The target is an XRE family transcriptional regulator from Eubacteriaceae.

Target sequence: MRKTLIKRMIDEDITNSDLAKTIGVTERTVKNKISGELDFKLSEVLKIRNKHFPKEKIEALFEDFPDKQSDKFNTAHTCS

Starting antibody Fv, numbered sequentially along each chain: VH: QVQLQESGPGLVKPSETLSLTCAVSGYKNMDDSVWGWIRQPPGKGLEWIGSILFSLLTIYNPSLKSRVTISVDTSKNQFSLKLSSVTAADTAVYYCAGIEMKNKFIANWGQGTLVTVSS VL: QSVLTQPPSVSAAPGQKVTISCSGSSSNIGSYSVSWYQQLPGTAPKLLIYDNNKRPSGIPDRFSGSKSGTSATLGITGLQTGDEADYYCGTTDDSDNVVFGGGTKLEIK

Predicted complex (target, then binder):
């Protein structure tokens, strides 16, 4: 779950509907991306930050986006 | 024009779970909203119990968080409160609330329901 | 256990004016918008003032709000017997908690 994104959306009065329009997907798809069931694409992250949160750093707003530790850990575990 | 109505048992035995539901009408998108629960012991002040943001993120009053669960059922236009292990200190009028996103004030109050914790 | 401090009661005569104070800290009132709620006897609270000094539709302009530093004030002029109620201030804090004052009972004598 993207807790930091939710809190920043609330603070700036940005809804799931607003993000859906920004990245060209359904509101249900936005909810699934925020909940962590689906990933955001890099292009989507850039559009959201640049349009709605231009003063925020991507890594702060999307704390889990640049962090692929579970993928790296799983890959290293599998390869080992 | 948003209207909120609490429902649930008015009497709960000590150590059991208090369970309430809030029916929401006159809203535009329940998942793009902030909902909350507030209580008021008889003759006392208001205490915020917790909030749920976008049907996903819950924030609870630290004094209650170990006993509180708030959830949303979007298909029924309802959100709920569960408060476990109740005592007489949990006797109060319980209000459901619509919370404005940006400035986080209580825009809409339910009418309130008295829940008494007694043997 | 109110985080914000309000006087327990105030009183005034019909037609007079009154102010109700709400004292907090830099982690709540000093940083975040203040709201005020009116609770008439036997009823649910209702929003009276939001965003420090704004009135929702239907609230007459004899109700006013202000904020300075870590304190907020509700002002009521032209007091009417129907204004006899409990008044609560509210805000949020740095941890996203919603916090209230202990409430002020307004008596019209």
């Amino acid at each position: 779950m993207r807790k930091t994104l939710i809190k920043r959306m609330i603070d700036e009065d940005i809804t799931n509907s607003d993000l859906a329009k920004t990245i060209g997907v359904t509101e249900r798809t936005v909810k699934n991306k925020i909940s962590g069931e689906l990933d955001f694409k890099l292009s989507e992250v850039l559009k959201i930050r640049n349009k709605h949160f231009p003063k925020e750093k991507i890594e702060a707003l999307f704390e889990d986006f640049p962090d692929k530790q579970s993928d790296k850990f799983n890959t290293a575990h599998t390869c080992s | 024009q948003v209207q909120l109505q609490e429902s649930g048992p008015g009497l709960v035995k000590p150590s059991e779970t208090l369970s309430l539901t809030c029916a929401v009408s006159g809203y535009k998108n329940m998942d793009d909203s902030v909902w909350g629960w507030i209580r008021q012991p008889p003759g006392k002040g208001l205490e915020w119990i917790g909030s749920i943001l976008f049907s996903l993120l819950t924030i609870y009053n630290p004094s209650l968080k170990s006993r509180v669960t708030i959830s949303v059922d979007t298909s029924k236009n309802q959100f709920s409160l569960k408060l476990s292990s109740v005592t007489a200190a949990d006797t109060a009028v319980y209000y459901c609330a619509g919370i404005e996103m940006k400035n986080k004030f209580i825009a809409n109050w339910g009418q309130g329901t008295l829940v008494t914790v007694s043997s | 256990q109110s985080v914000l401090t309000q006087p327990p009661s105030v009183s005034a005569a019909p037609g007079q004016k009154v102010t109700i104070s709400c004292s907090g800290s830099s982690s709540n009132i000093g940083s975040y918008s203040v709201s005020w709620y009116q609770q008439l006897p036997g009823t649910a609270p209702k929003l009276l003032i939001y965003d420090n000094n704004k009135r929702p539709s239907g609230i007459p302009d004899r109700f006013s709000g202000s904020k300075s530093g870590t304190s907020a004030t509700l002002g009521i002029t032209g007091l009417q017997t129907g204004d006899e109620a409990d008044y609560y201030c509210g805000t949020t804090d740095d941890s996203d908690n919603v916090v209230f004052g202990g409430g002020t009972k307004l008596e019209i004598k």

Nothing here is measured in a lab: every structure and every outcome is a computed prediction.

We begin with heavy Asp32→Asn, in CDR-H1. The aspartate rests against target Thr15 and Asn16 and hydrogen-bonds to Asn16 and Ser17, with target Glu27 close by. In simulations of the complex, this variant is predicted to bind more favorably than the starting design, so we keep it. Asparagine holds on to Thr15 and the backbone of Asn16 and Ser17. The likely benefit is that it does so without bringing a negative charge near Glu27.

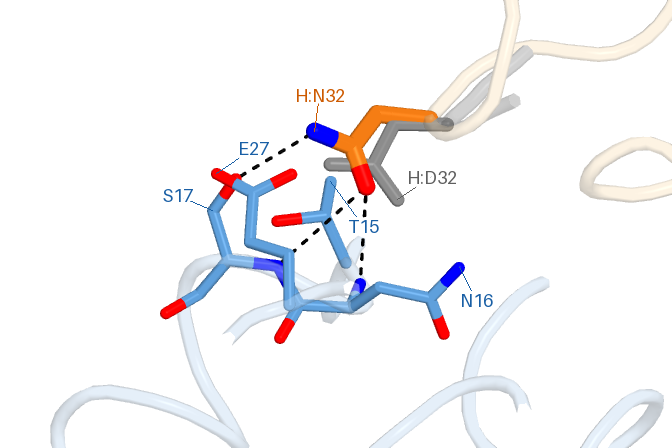
Heavy Asp32→Asn beside target Thr15, Asn16, Ser17 and Glu27, with the old side chain gray, the new one orange and target residues blue. The close-ups each come from a single predicted structure, whose polar contacts are dashed; the text goes by what most predictions agree on, which may be fewer bonds.

Next is heavy Phe54→Leu/light Pro56→Ala. The phenylalanine, in CDR-H2, lies against target Ile6, Met9, Ile10 and Thr15; the proline has no lasting contact. In silico, the pair should raise affinity greatly, and both mutations carry forward. Leucine keeps Met9 and Ile10 and adds a backbone hydrogen bond to target Asn16, while the alanine stays clear. A smaller hydrophobic side chain may let the loop settle better, though the two mutations are never tested apart.

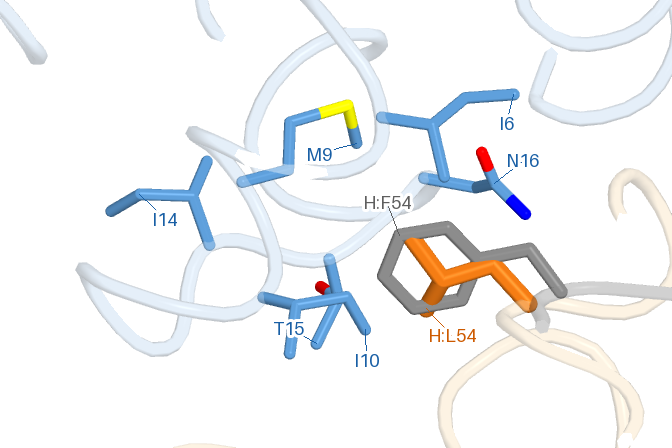
Heavy Phe54→Leu with target Met9, Ile10 and Asn16.

Now take heavy Asn29→Ser/Ser55→Gly. Asn29 hydrogen-bonds to target Glu27, and Ser55 only grazes target Lys31. Predicted binding improves, making this the best design so far. Ser29 merely brushes Glu27, and Gly55 remains at the edge of Lys31. These contacts don't explain the gain, although glycine may ease the turn of CDR-H2.

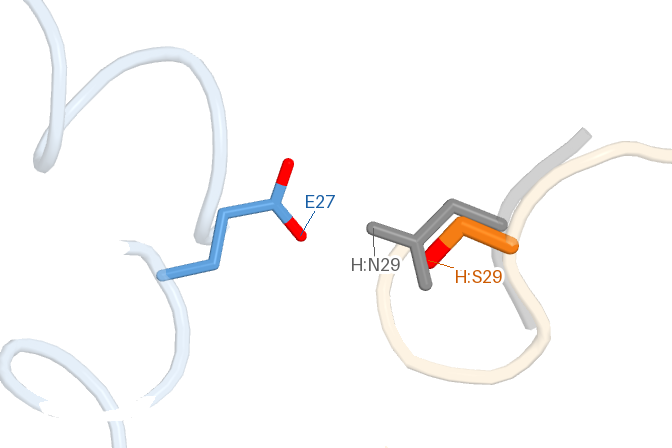
Heavy Asn29→Ser near target Glu27, with the old binder laid onto the new pose.

Light Asn97→Lys changes a CDR-L3 residue with no stable target contact. Following this mutation, the target is expected to be bound about as well as by the best design so far. Lysine finds no partner either, which probably explains the tie, and we stay with asparagine.

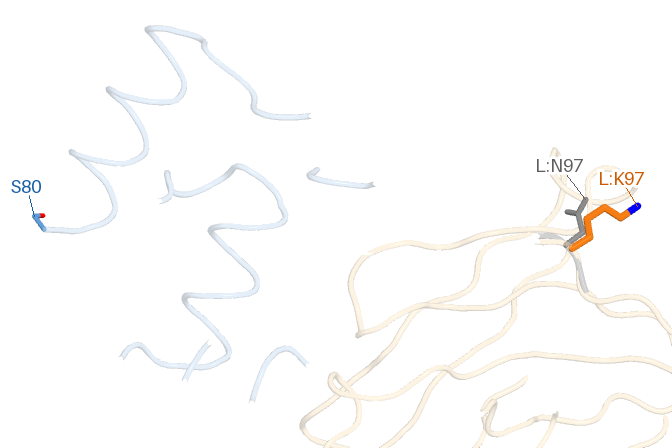
Light Asn97→Lys, shown with target Ser80.

In heavy Leu56→Phe/light Ser95→His, the leucine sits against target Ile6, Lys31 and Ile34, while the serine has no regular partner. In simulations, this variant is predicted to bind far less favorably than the best design so far. The histidine makes no lasting contact. The phenylalanine additionally reaches target Met1, but the pose shifts: heavy Leu53 loses target Ile6, heavy Leu54 its bond to Asn16, and heavy Lys104 its salt bridge to Asp11. The ring may be levering its neighbors away.

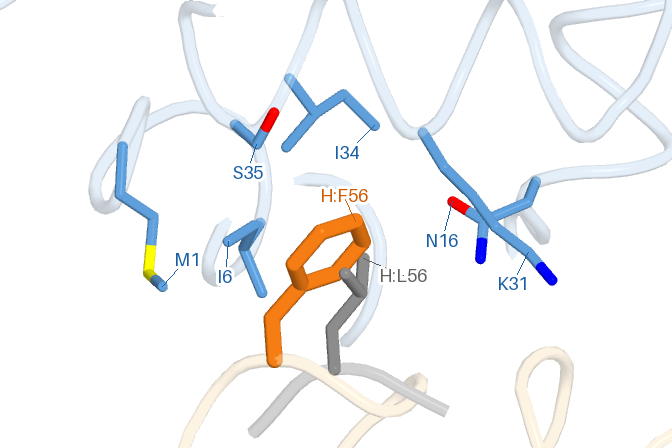
Heavy Leu56→Phe among target Met1, Ile6, Lys31 and Ile34.

We return to CDR-H1 with heavy Asn32→His. In the best design so far, this asparagine touches target Thr15 and hydrogen-bonds to Glu27 and the backbone of Asn16 and Ser17. In silico, the mutation should lower affinity sharply. Histidine keeps Thr15 and Glu27 but loses the backbone bonds. Those sit at the start of a target helix, where exposed backbone groups probably suit a compact amide better than a ring.

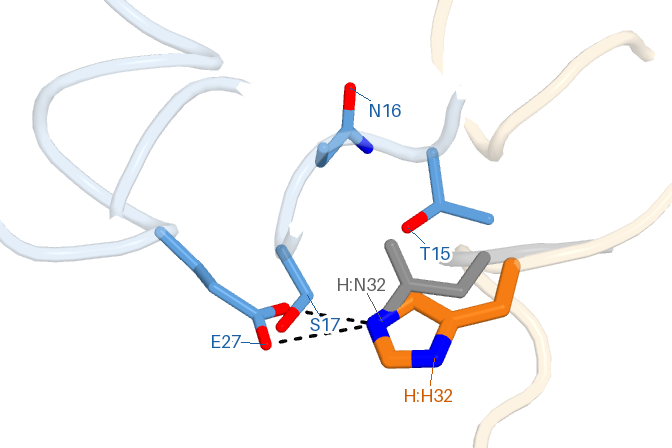
Heavy Asn32→His with target Thr15, Asn16, Ser17 and Glu27.

Consider heavy Leu53→Met/Leu56→Phe. Leu53 covers target Ile6 and Ile10, and Leu56 meets Ile6, Lys31 and Ile34. Modelled binding suffers badly. Methionine keeps only Ile10, while phenylalanine extends to target Met1 and Ser35 and forms a backbone bond with Ala76. Again the pose moves, breaking the salt bridge between light Asp96 and target Lys7. Both Phe56 variants shift, which suggests the ring is too large here.

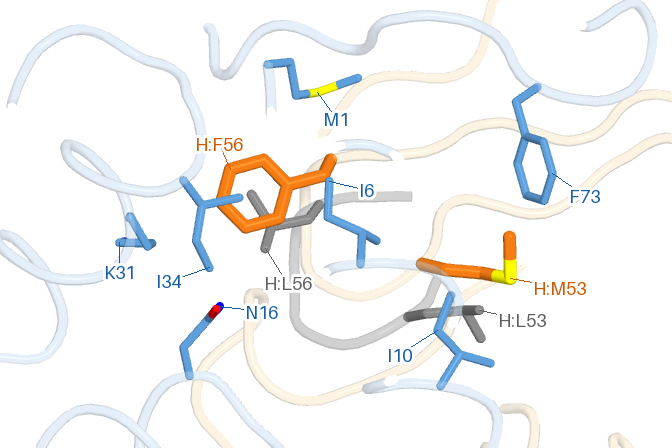
Heavy Leu53→Met/Leu56→Phe with target Ile6, Ile10, Lys31 and Ile34.

Heavy Lys104→Trp replaces the CDR-H3 residue that forms a salt bridge with target Asp11. With this mutation, the target is predicted to be bound much more weakly than by the best design so far. Tryptophan leans on target Ile10 instead, and that hydrophobic contact apparently cannot make up for the lost charge pair.

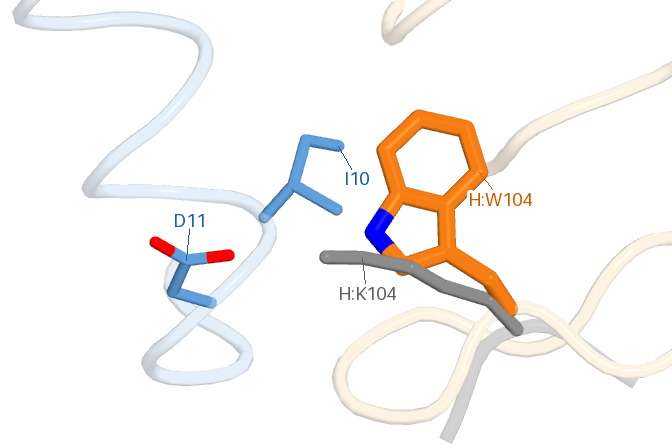
Heavy Lys104→Trp beside target Ile10 and Asp11.

Heavy Asn32→Arg/Leu53→Gly alters both the hydrogen bonding around target Asn16 and the packing on Ile6 and Ile10. Simulations of the complex leave this variant expected to bind far less favorably than the best design so far. No reliable pose emerges, so we cannot read new contacts. Arginine may be too long for its site, and glycine would leave the isoleucines less covered.

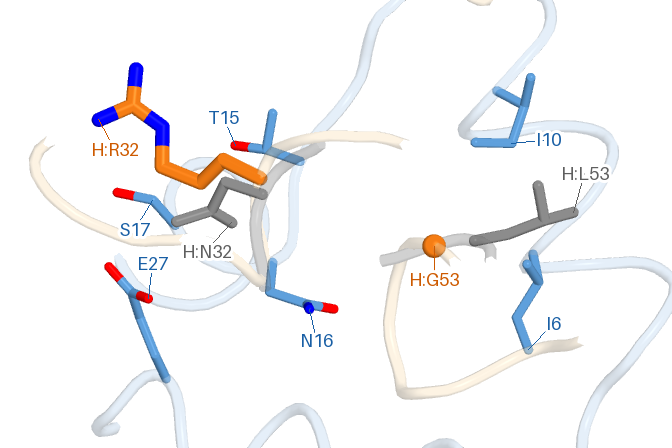
Heavy Asn32→Arg/Leu53→Gly laid onto the earlier design's pose, with target Ile6, Ile10, Asn16 and Glu27.

With heavy Leu53→Phe/Leu57→Phe, we change two leucines that share target Ile6; Leu53 also touches Ile10, and Leu57 touches Lys3. In silico, affinity should fall steeply. Phe53 retains only Ile10 and Phe57 only Ile6. Heavy Leu54 and Leu56 also lose packing, and the salt bridge to target Asp11 goes. The rings probably crowd a closely fitted cluster.

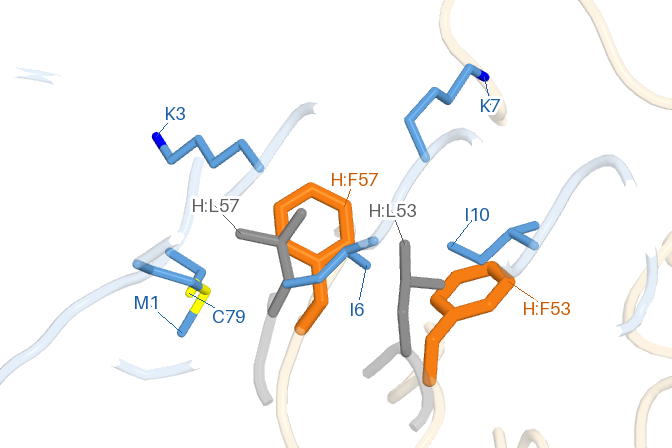
Heavy Leu53→Phe/Leu57→Phe with target Lys3, Ile6 and Ile10.

Heavy Gly55→Tyr puts a ring where the binder just skims target Lys31. Here, computed binding suffers greatly. Tyrosine finds no stable contact, and heavy Asp31 ends up near the like charge of target Glu27. The contacts explain little of so large a drop; perhaps the turn needs a small residue.

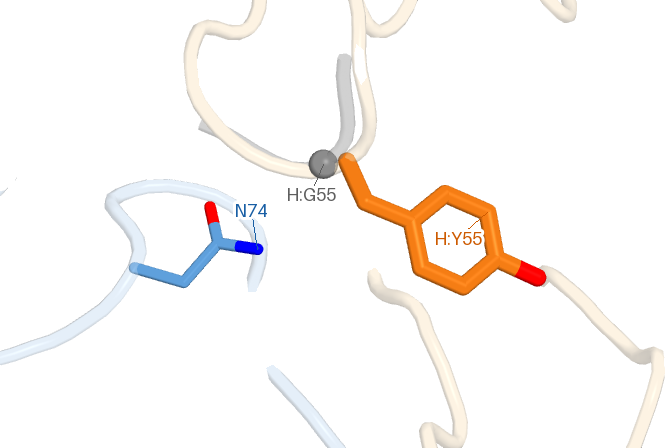
Heavy Gly55→Tyr with target Asn74, the old binder laid onto the new pose.

Next comes heavy Leu54→Tyr/Leu57→Lys. Leu54 contacts target Met9, Ile10 and Asn16, and Leu57 contacts Lys3 and Ile6. After these mutations, the target is expected to be bound far worse than by the best design so far. The complex has no dependable pose. Tyrosine may be too bulky, and lysine would bring positive charge toward target Lys3 and Lys7.

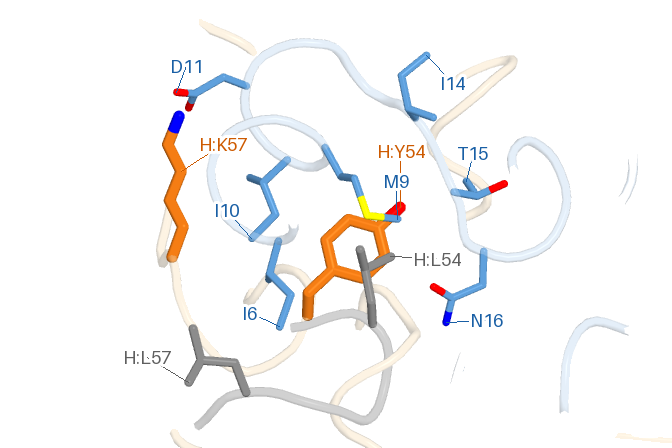
Heavy Leu54→Tyr/Leu57→Lys with target Ile6, Met9, Ile10 and Asn16.

Heavy Leu53→Thr/light Ser95→Tyr changes the leucine spanning target Ile6 and Ile10, plus a serine without lasting contacts. In simulations, this variant is predicted to bind less favorably than the best design so far. Tyrosine stays clear, and threonine reaches only Ile10. Hydrogen bonds to target Glu27 and Lys31 appear elsewhere, but heavy Leu54 loses Ile10 and the Asp11 salt bridge breaks. Like methionine and phenylalanine, threonine seems unable to fit both isoleucines.

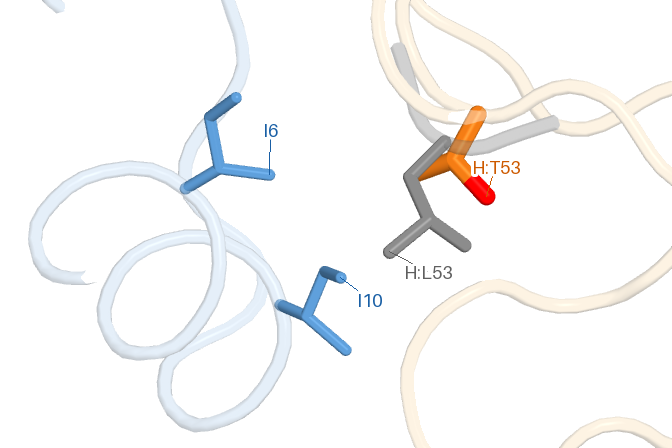
Heavy Leu53→Thr beside target Ile6 and Ile10.

In heavy Ser29→Asp/Leu57→Gly, the serine lies at the fringe of target Glu27 and the leucine rests on Lys3 and Ile6. In silico, the pair should lower affinity substantially. Aspartate places a negative charge beside Glu27, and glycine gives up the leucine's contacts. Repulsion and lost packing could each contribute.

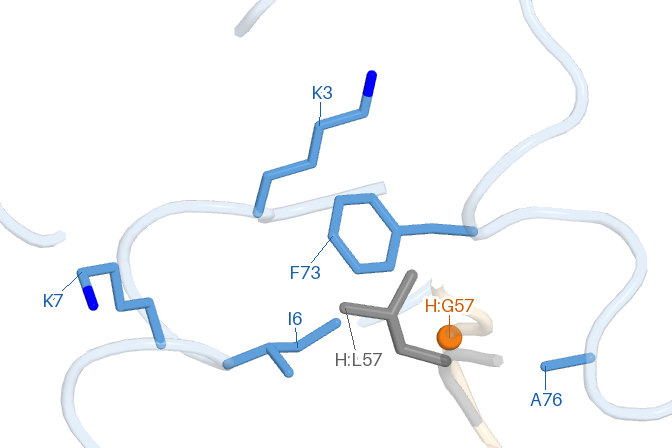
Heavy Leu57→Gly with target Lys3, Ile6 and Lys7.

Heavy Gly55→Asp/Leu56→Trp changes neighbors: the glycine that skims target Lys31, and the leucine against Ile6, Lys31 and Ile34. Predicted binding suffers severely, and the pose is too uncertain to interpret. Tryptophan may overfill a site where phenylalanine already seemed large, though aspartate could also disturb the turn.

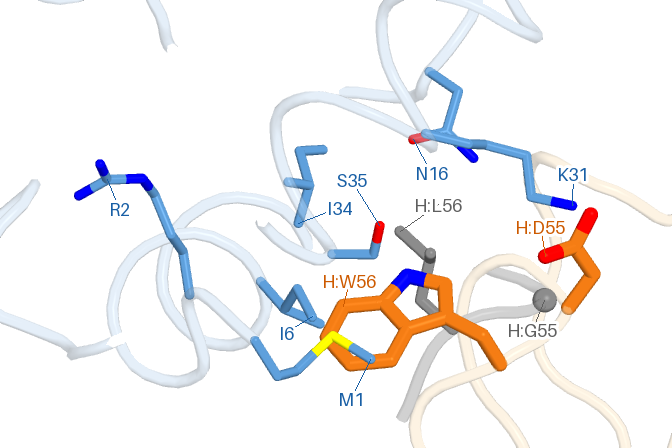
Heavy Gly55→Asp/Leu56→Trp laid onto the earlier design's pose, with target Ile6, Lys31 and Ile34.

Heavy Leu53→Gln/Gly55→Pro replaces the leucine on target Ile6 and Ile10 and the glycine near Lys31. Following these mutations, the target is predicted to be bound much worse than by the best design so far. Again, no pose is trustworthy. A polar amide is probably a poor partner for isoleucines, and proline may constrain the loop.

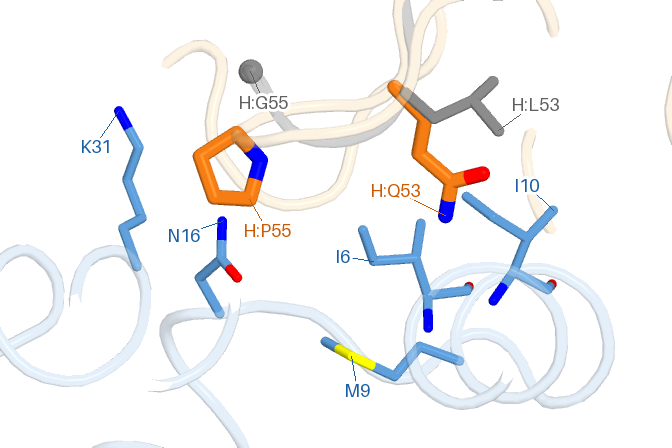
Heavy Leu53→Gln/Gly55→Pro laid onto the earlier design's pose, with target Ile6, Ile10 and Lys31.

Back in CDR-H3, we have heavy Lys102→Arg/Lys104→His. Lys102 lightly touches target Ile10 and Asp11, while Lys104 pairs with Asp11. From simulations, the variant is expected to bind far less favorably than the best design so far. Arginine hydrogen-bonds to the Asp11 backbone, but histidine only brushes Ile10. As with tryptophan, the missing salt bridge is the likely cost.

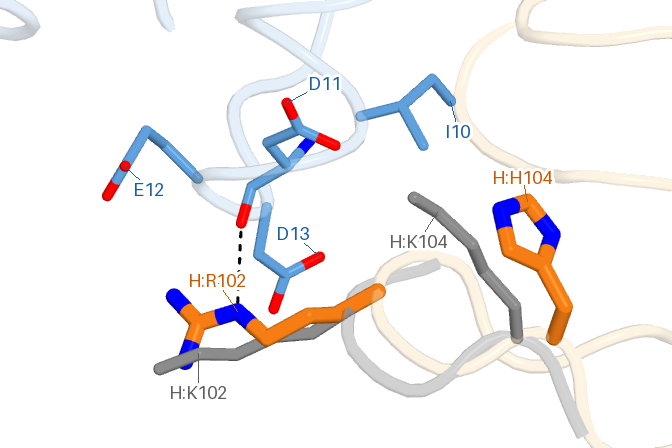
Heavy Lys102→Arg/Lys104→His near target Ile10 and Asp11.

Now consider heavy Asn32→Pro/Leu54→Gly. Both original residues hydrogen-bond to target Asn16, and the leucine also covers Met9 and Ile10. In silico, affinity should drop sharply. Proline rests on target Asp13 and Thr15 without hydrogen bonding, and glycine hardly reaches the surface. The pose shifts, and heavy Asp31 loses target Asn16 and Lys31. Removing polar and hydrophobic anchors together probably lets the binder slide.

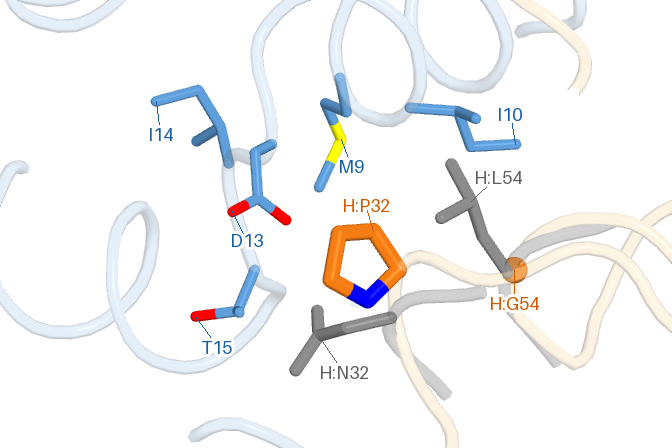
Heavy Asn32→Pro/Leu54→Gly with target Met9, Ile10, Asp13 and Thr15, the old binder laid onto the new pose.

The best design overall carries heavy Asn29→Ser/Asp32→Asn/Phe54→Leu/Ser55→Gly and light Pro56→Ala. It is predicted to bind far better than the start, with a confidently modelled interface.

Its sequence: VH: QVQLQESGPGLVKPSETLSLTCAVSGYKSMDNSVWGWIRQPPGKGLEWIGSILLGLLTIYNPSLKSRVTISVDTSKNQFSLKLSSVTAADTAVYYCAGIEMKNKFIANWGQGTLVTVSS VL: QSVLTQPPSVSAAPGQKVTISCSGSSSNIGSYSVSWYQQLPGTAPKLLIYDNNKRASGIPDRFSGSKSGTSATLGITGLQTGDEADYYCGTTDDSDNVVFGGGTKLEIK

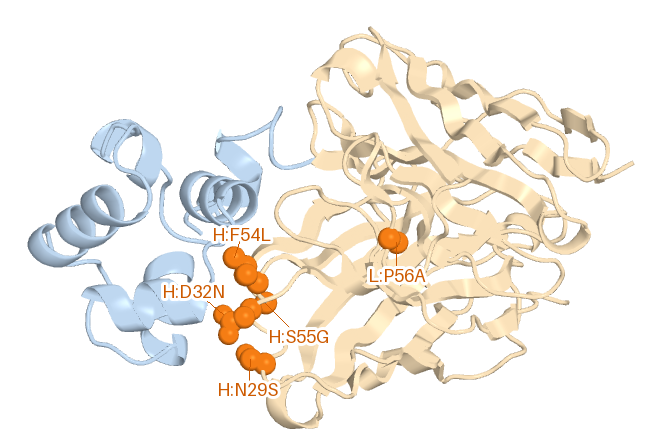
The whole final complex, with the target pale blue, the binder pale orange and side chains that differ from the start as orange spheres.

So what does this target want? The predictions favor leucines at heavy 53, 54, 56 and 57, fitted over the helical surface of target Ile6, Met9, Ile10 and Ile34, with heavy Met101 also on Ile10. Variants that put rings, polar residues or glycine in place of these leucines all fare worse, although each carries a second mutation. Glycine is favored between them at heavy 55.

Around that core, the predictions favor a compact, neutral asparagine at heavy 32, bonding to target Glu27 and the backbone of Asn16 and Ser17. They also favor lysine at heavy 104, opposite target Asp11. Heavy Asp31 and light Asp96 pair with target Lys31 and Lys7, though neither is varied. What the predictions disfavor is added negative charge near Glu27, extra bulk in CDR-H2, and trading the Asp11 salt bridge for more packing.